# A minibinder interface on gluconokinase

The target was gluconokinase from Sphingomonadales, an enzyme that phosphorylates gluconate. Its site combined a polar patch around a glycine-rich loop, a largely nonpolar helical face, and a second loop carrying phenylalanine and methionine.

Target sequence: MTSAPLVVMGVSGSGKSTLAQALAARLGRRFVEGDACHPPANIVKMAAGVPLTDEDRRPFLDNVAASLCDPALGPAVASCSALKRSYRDRLRARCENLVFVLPYVLPDVLVARMQQRAHFMPLSLLADQLATLERPGNGERAIILDGTVTIARLVAEVESALATLDD

Starting binder, 74 residues: SDEEAVQEAFEEFRDMFLADPDVQSAIAFIRHAHKKLTPRQRRMLAERLKREAGALGITEALLEALVNILGEPD

The predicted pose of the binder on its target:
Amino acid sequence: MTSAPLVVMGVSGSGKSTLAQALAARLGRRFVEGDACHPPANIVKMAAGVPLTDEDRRPFLDNVAASLCDPALGPAVASCSALKRSYRDRLRARCENLVFVLPYVLPDVLVARMQQRAHFMPLSLLADQLATLERPGNGERAIILDGTVTIARLVAEVESALATLDD
Amino acid sequence: SDEEAVQEAFEEFRDMFLADPDVQSAIAFIRHAHKKLTPRQRRMLAERLKREAGALGITEALLEALVNILGEPD
């Protein structure tokens, strides 16, 4: 049994919230939706079409960490894009033993999925996120998985990988 | 009809947001919908979002932003 808090990371359309909810349910943990942690000022800025700076993201990331690793409630599973190493580092500094889970999908597959699903969703948002994504590197506590398989299979693979990391 | 156009847009928004409640995606969706919908349809969609916000888990700050975008002039 692992007590590591988990963040399911990735770009929009990667299924991170669905996987995070399934993992939370499987592990008997709270689920935290990371995007609900944005201060209102960030929402206003994004709505105006102004990119968030790293400074804008700092209070958001601190809010996510506080929910993820609340000592009174125990570790959670969160959904949070966490696209840059520096964002992940900030979360790790505040959440001991944090593990990131990336259900990775090739960019071409994600683009094709977006084109099939939504007449209202612009592909430029996906392209910006893919350009921003820094995949977890060597030395990061992270589990990178084939995001094209079923949620049930992803959950099983995460559980297996977590058991290995705790060894 | 207006009702059909609004229902289609709402269902697409709901399905996207429930699968991945990403703030930037929600904003991008609604900005694109603004371009595609008539002023009456935008108002209808805004009222639908207000009614459904709680069930969808849309925060007050995000709801206000989405409604404001739908209210922008052409």

All structures and outcomes here came from computational prediction, and none was measured at the bench. Each candidate was one mutation of the incumbent, the best design up to that point, and was compared with it.

## Helix 3 and the end of helix 1

With K50R, in the binder's helix 3, predicted binding was essentially unchanged. Neither lysine nor arginine kept a lasting contact with the target, so the starting design remained the incumbent.

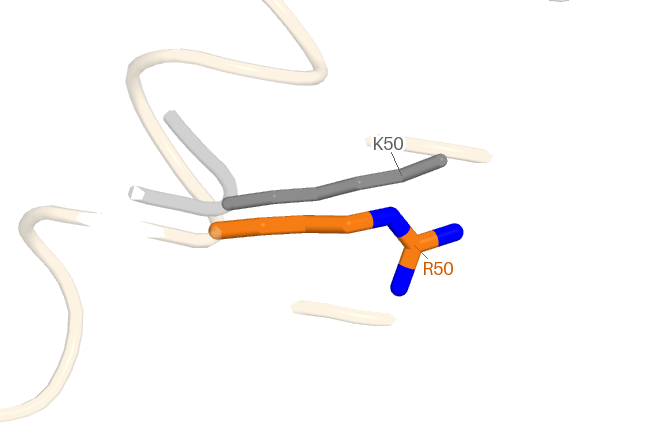
K50R, with no target residue near enough to draw; close-ups show the old side chain in gray, the new in orange and target residues in blue. Only one of the repeated predictions is pictured each time, with dashes for its possible hydrogen bonds; only those that persist from model to model count as bonds in the text.

A19V, in helix 1, also left predicted binding about the same and was not kept. Alanine's backbone had hydrogen-bonded to target T18, whereas valine only grazed that residue, suggesting that the bond mattered little.

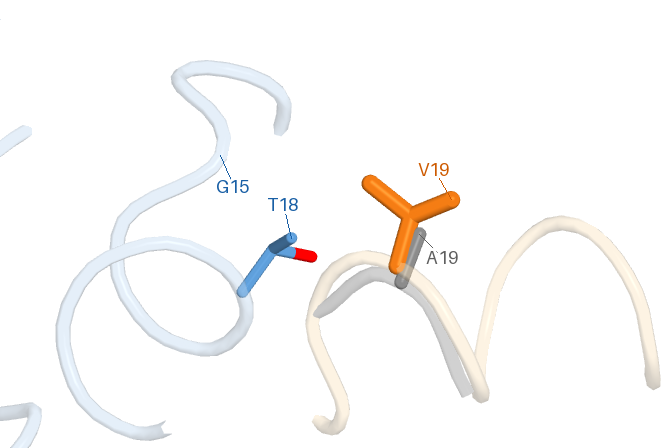
A19V beside target G15 and T18.

## Helix 2 and the loop before it

I27H, in helix 2, was predicted to weaken binding greatly. Isoleucine had rested against target M46 and A47, and with histidine the binder could not be placed reliably. A polar ring probably suited this nonpolar surface poorly.

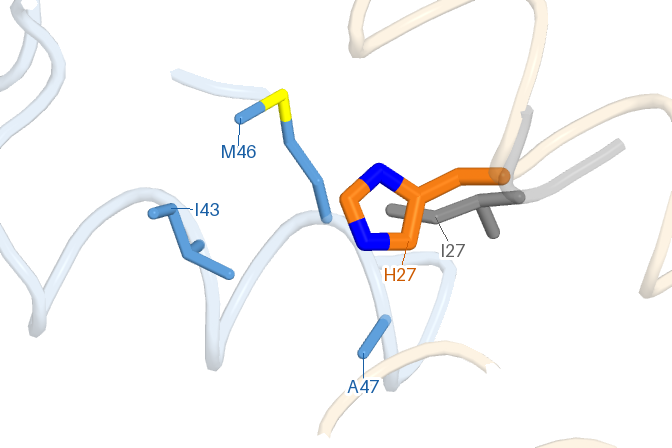
I27H with target I43, M46 and A47.

Predicted binding was also greatly reduced by I27F. Phenylalanine kept both contacts and reached target I43, but binder T59 and A61 lost touch with target A36 and P40. The ring may have wedged the surfaces apart: being hydrophobic was not enough.

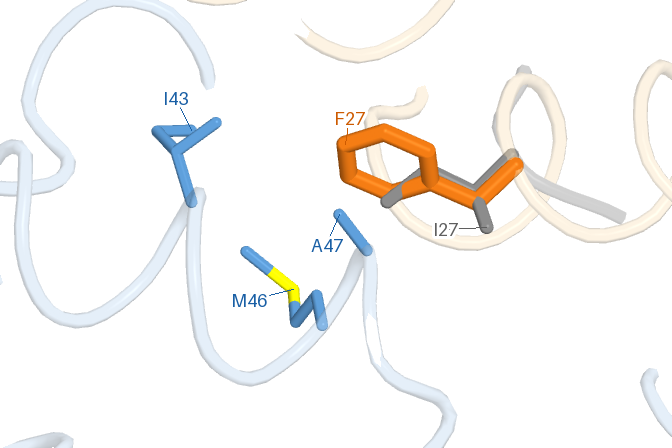
I27F with target I43, M46 and A47.

D20G, in the loop before helix 2, reduced predicted binding. Aspartate had hydrogen-bonded to the backbone of target G13 and formed a salt bridge with target K16; glycine merely brushed target S17. Such glycine-rich kinase loops normally hold phosphate, which plausibly made a carboxylate welcome.

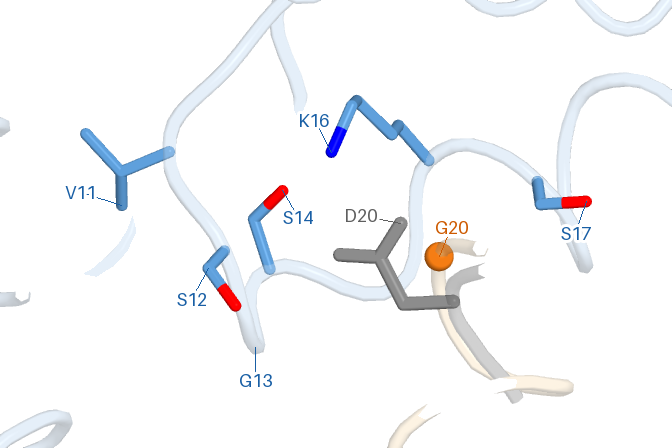
D20G near target G13, K16 and S17.

V23Q, early in helix 2, was predicted to weaken binding severely. Valine had nestled against target D35, I43 and M46, with a backbone hydrogen bond to D35. Glutamine lay against target A36 and I43 and bonded to the target's H38 backbone, while binder D22 lost its bond to target S12. The longer, polar side chain apparently unsettled a snug fit.

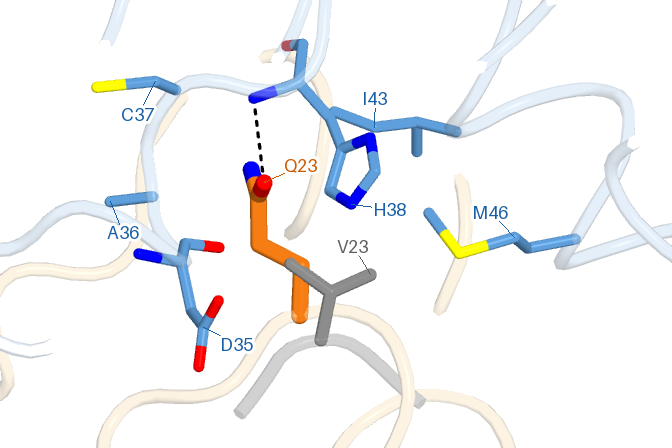
V23Q among target D35, A36, H38, I43 and M46.

For Q24E, predicted binding was reduced. Glutamate touched target M46 and L125 just as glutamine had, but binder V23 slipped off target I43. Placing a charge against nonpolar side chains was a likely cost.

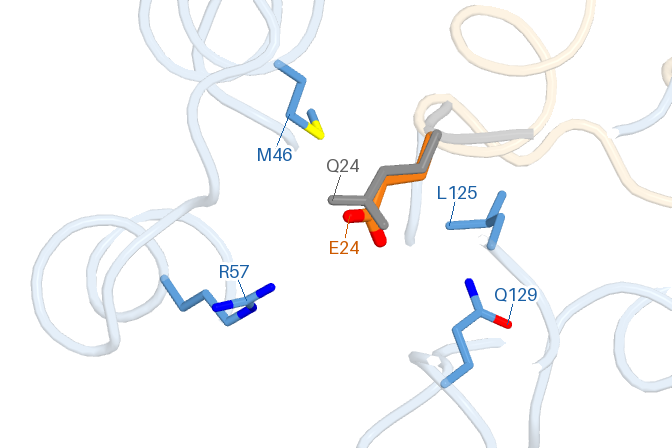
Q24E with target M46 and L125.

R31V, further along helix 2, was predicted to weaken binding. Arginine had reached the backbone of target A47 with a hydrogen bond, which the short, nonpolar valine side chain could not supply. It found no stable contact instead.

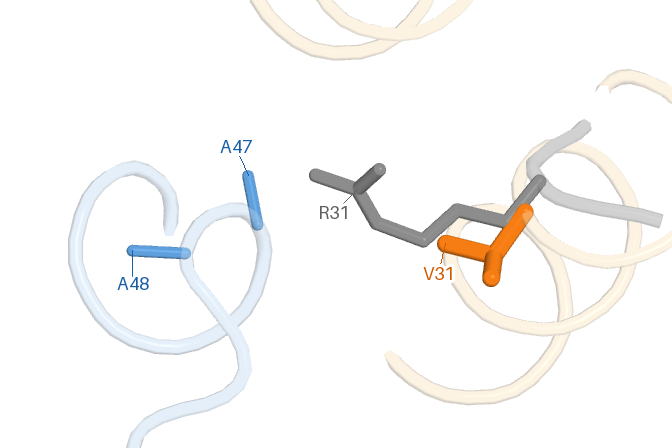
R31V near target A47 and A48.

## Helix 4, helix 2 and the loop

With I69E, in helix 4, predicted binding was greatly reduced. Both side chains only skimmed target A47, so direct contact explained little. Binder T59 and A61 did leave target A36 and P40, perhaps because the charge disturbed the binder's own helix packing.

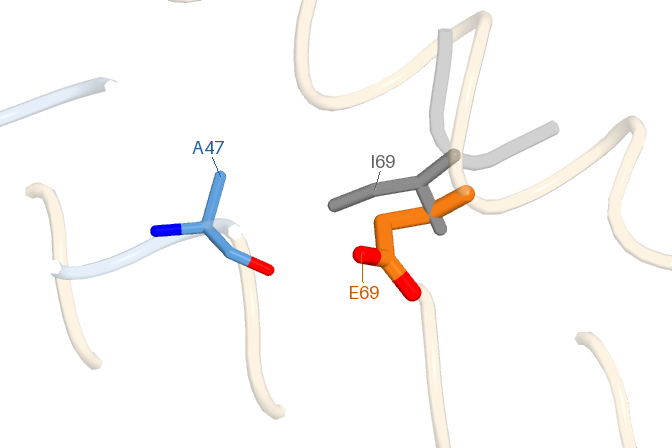
I69E near target A47.

Q24W, in helix 2, improved predicted binding and became the incumbent. The target partners were still M46 and L125, but the broad indole ring probably covered them better than glutamine had. Together with Q24E, this suggested a preference for nonpolar surface over charge.

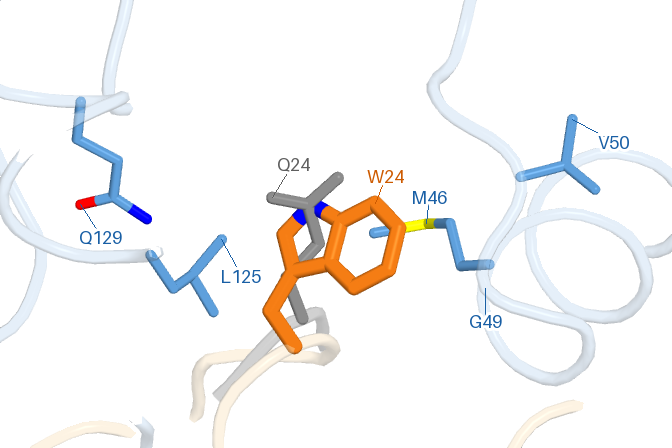
Q24W with target M46, V50 and L125.

On this new background, D20K was predicted to weaken binding sharply. Lysine gave up the interactions with target G13 and K16 and brought a positive charge close to target R117. Binder D22 also lost its bond to target S12. Removing the charge had been costly, and reversing it likely added repulsion.

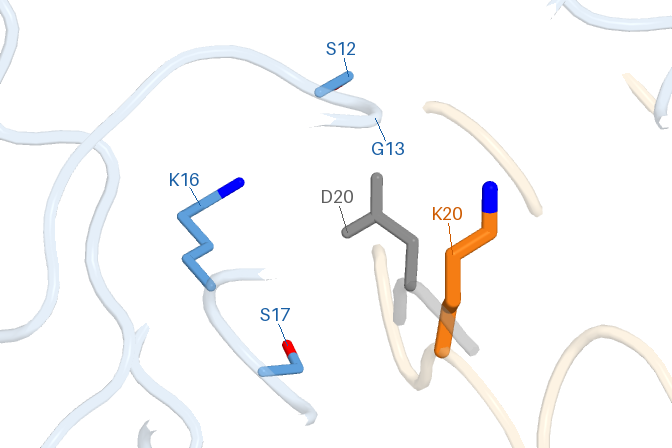
D20K near target S12, G13, K16 and S17.

Predicted binding was improved by S25M, in helix 2, which joined Q24W in the incumbent. Serine had scarcely reached target S12 and M121, whereas methionine settled against both and against target M114. Binder D22 gained a salt bridge to target K16, and binder A28 met target F120. The flexible, nonpolar side chain seemed to fill an empty space.

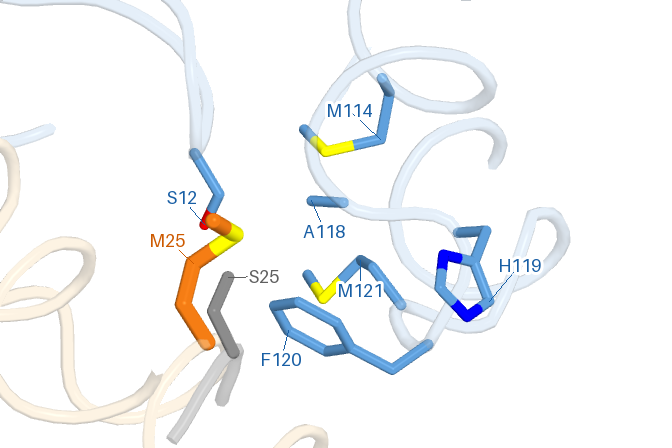
S25M among target S12, M114, F120 and M121.

A65L, in helix 4, greatly reduced predicted binding. Leucine pressed on target I43 and A47, which alanine had hardly reached, but binder A61 lost its contact with I43. The added bulk may have propped the helix away from the target.

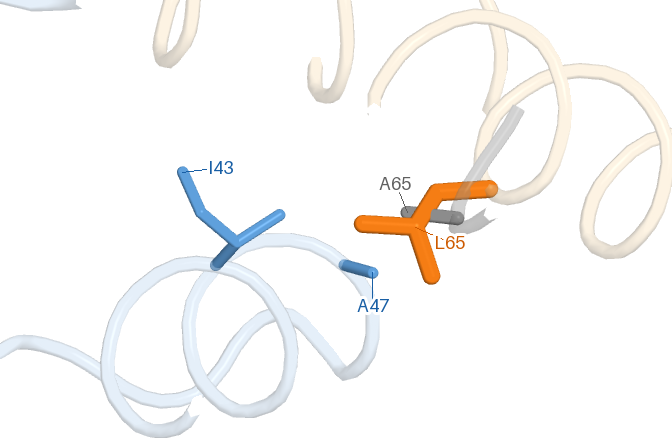
A65L facing target I43 and A47.

## The loop and the helices around it

D22L, in the loop, was predicted to weaken binding. Leucine still touched target S12 but could form neither the hydrogen bond to it nor the salt bridge to target K16. Those losses apparently outweighed any relief from removing a negative charge near target D35.

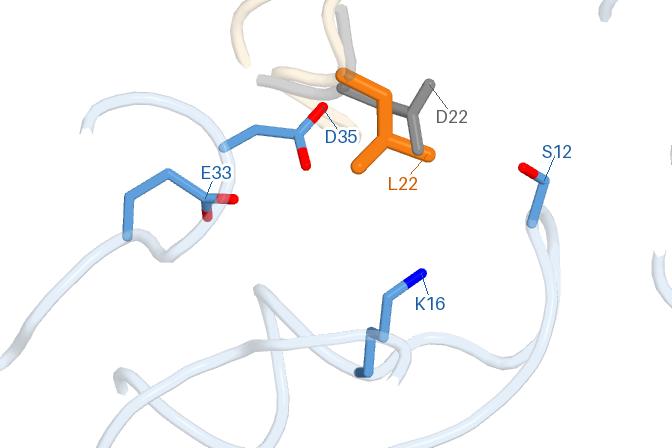
D22L with target S12, K16 and D35.

A19S left predicted binding effectively unchanged and was not adopted. The hydrogen bond to target T18 persisted, as might be expected for one made by the binder's backbone.

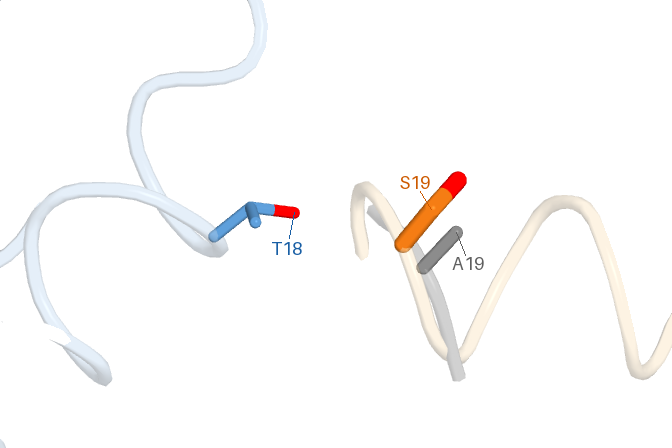
A19S beside target T18.

When I27F was repeated alongside Q24W and S25M, predicted binding was again greatly reduced. The ring once more added target I43 to M46 and A47, but this time binder M25 lost target M114. On both backgrounds, a gain at the ring came with a loss elsewhere.

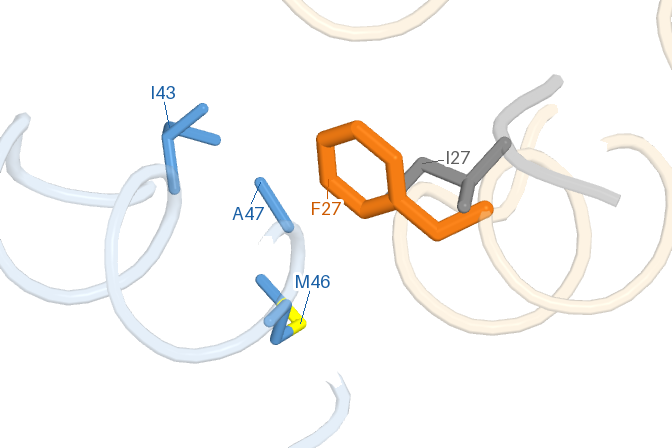
I27F on the later incumbent, with target I43, M46 and A47.

P21K, in the loop, was predicted to weaken binding markedly. Lysine kept proline's contacts with target S17 and E33, yet the binder shifted, losing its hydrogen bonds to target S12 and T18 and the contact of its M16 with target F120. Proline's rigidity had probably held the loop in shape.

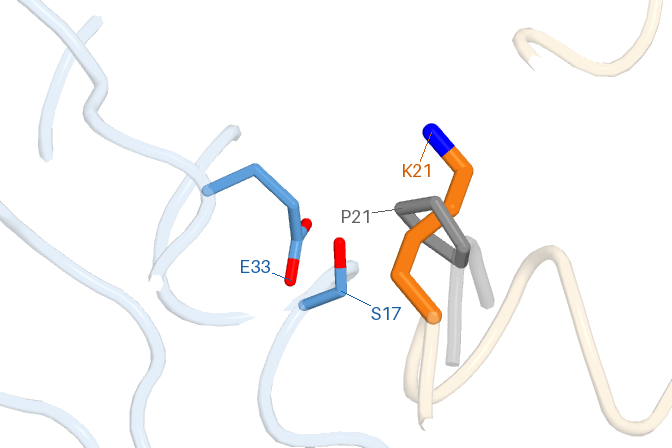
P21K with target S17 and E33.

L62F, in helix 4, reduced predicted binding. Phenylalanine leaned on target I43, which leucine had only grazed, but binder A61 lost that same partner and binder D20 lost its bond to target G13. As with A65L, extra bulk seemed to displace existing contacts.

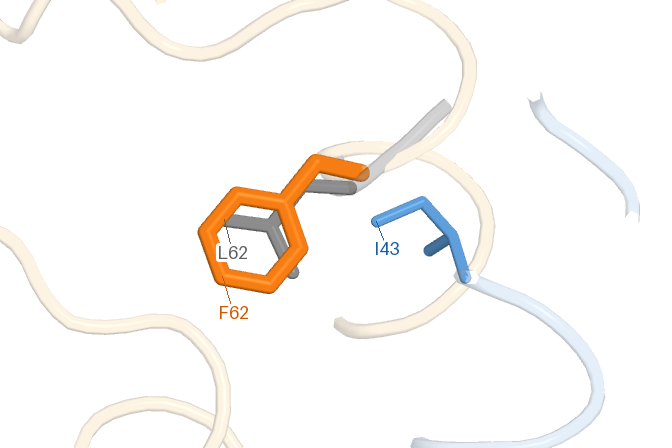
L62F beside target I43.

## The whole interface

The best design overall carried Q24W and S25M. Its predicted binding was greatly improved over the start, and its interface was modelled with confidence.

Final binder: SDEEAVQEAFEEFRDMFLADPDVWMAIAFIRHAHKKLTPRQRRMLAERLKREAGALGITEALLEALVNILGEPD

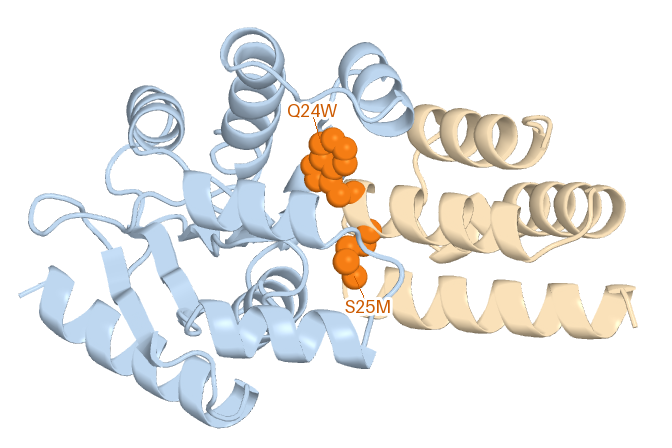
The final complex, with the target pale blue, the binder pale orange and the Q24W and S25M side chains as orange spheres.

At the target's polar patch, the predictions favored binder aspartates at 20 and 22, within reach of target S12, G13 and K16, with proline between them. On the nonpolar surface, they favored compact aliphatic side chains at binder positions 23 and 27, tryptophan at 24 against target M46 and L125, and methionine at 25 against target M114 and M121. Binder R31 added a hydrogen bond to the target's A47 backbone. Binder M16, A28, F29 and H32 surrounded target F120, though none was mutated, while positions 19 and 50 tolerated the changes tried.

The predictions disfavored removing either loop aspartate or the proline, shortening R31 to valine, placing glutamine at 23 or glutamate at 24 or 69, and crowding target I43 and A47 with rings at 27 or larger side chains at 62 and 65. Added bulk was favored only where it appeared to fill free space without displacing existing contacts.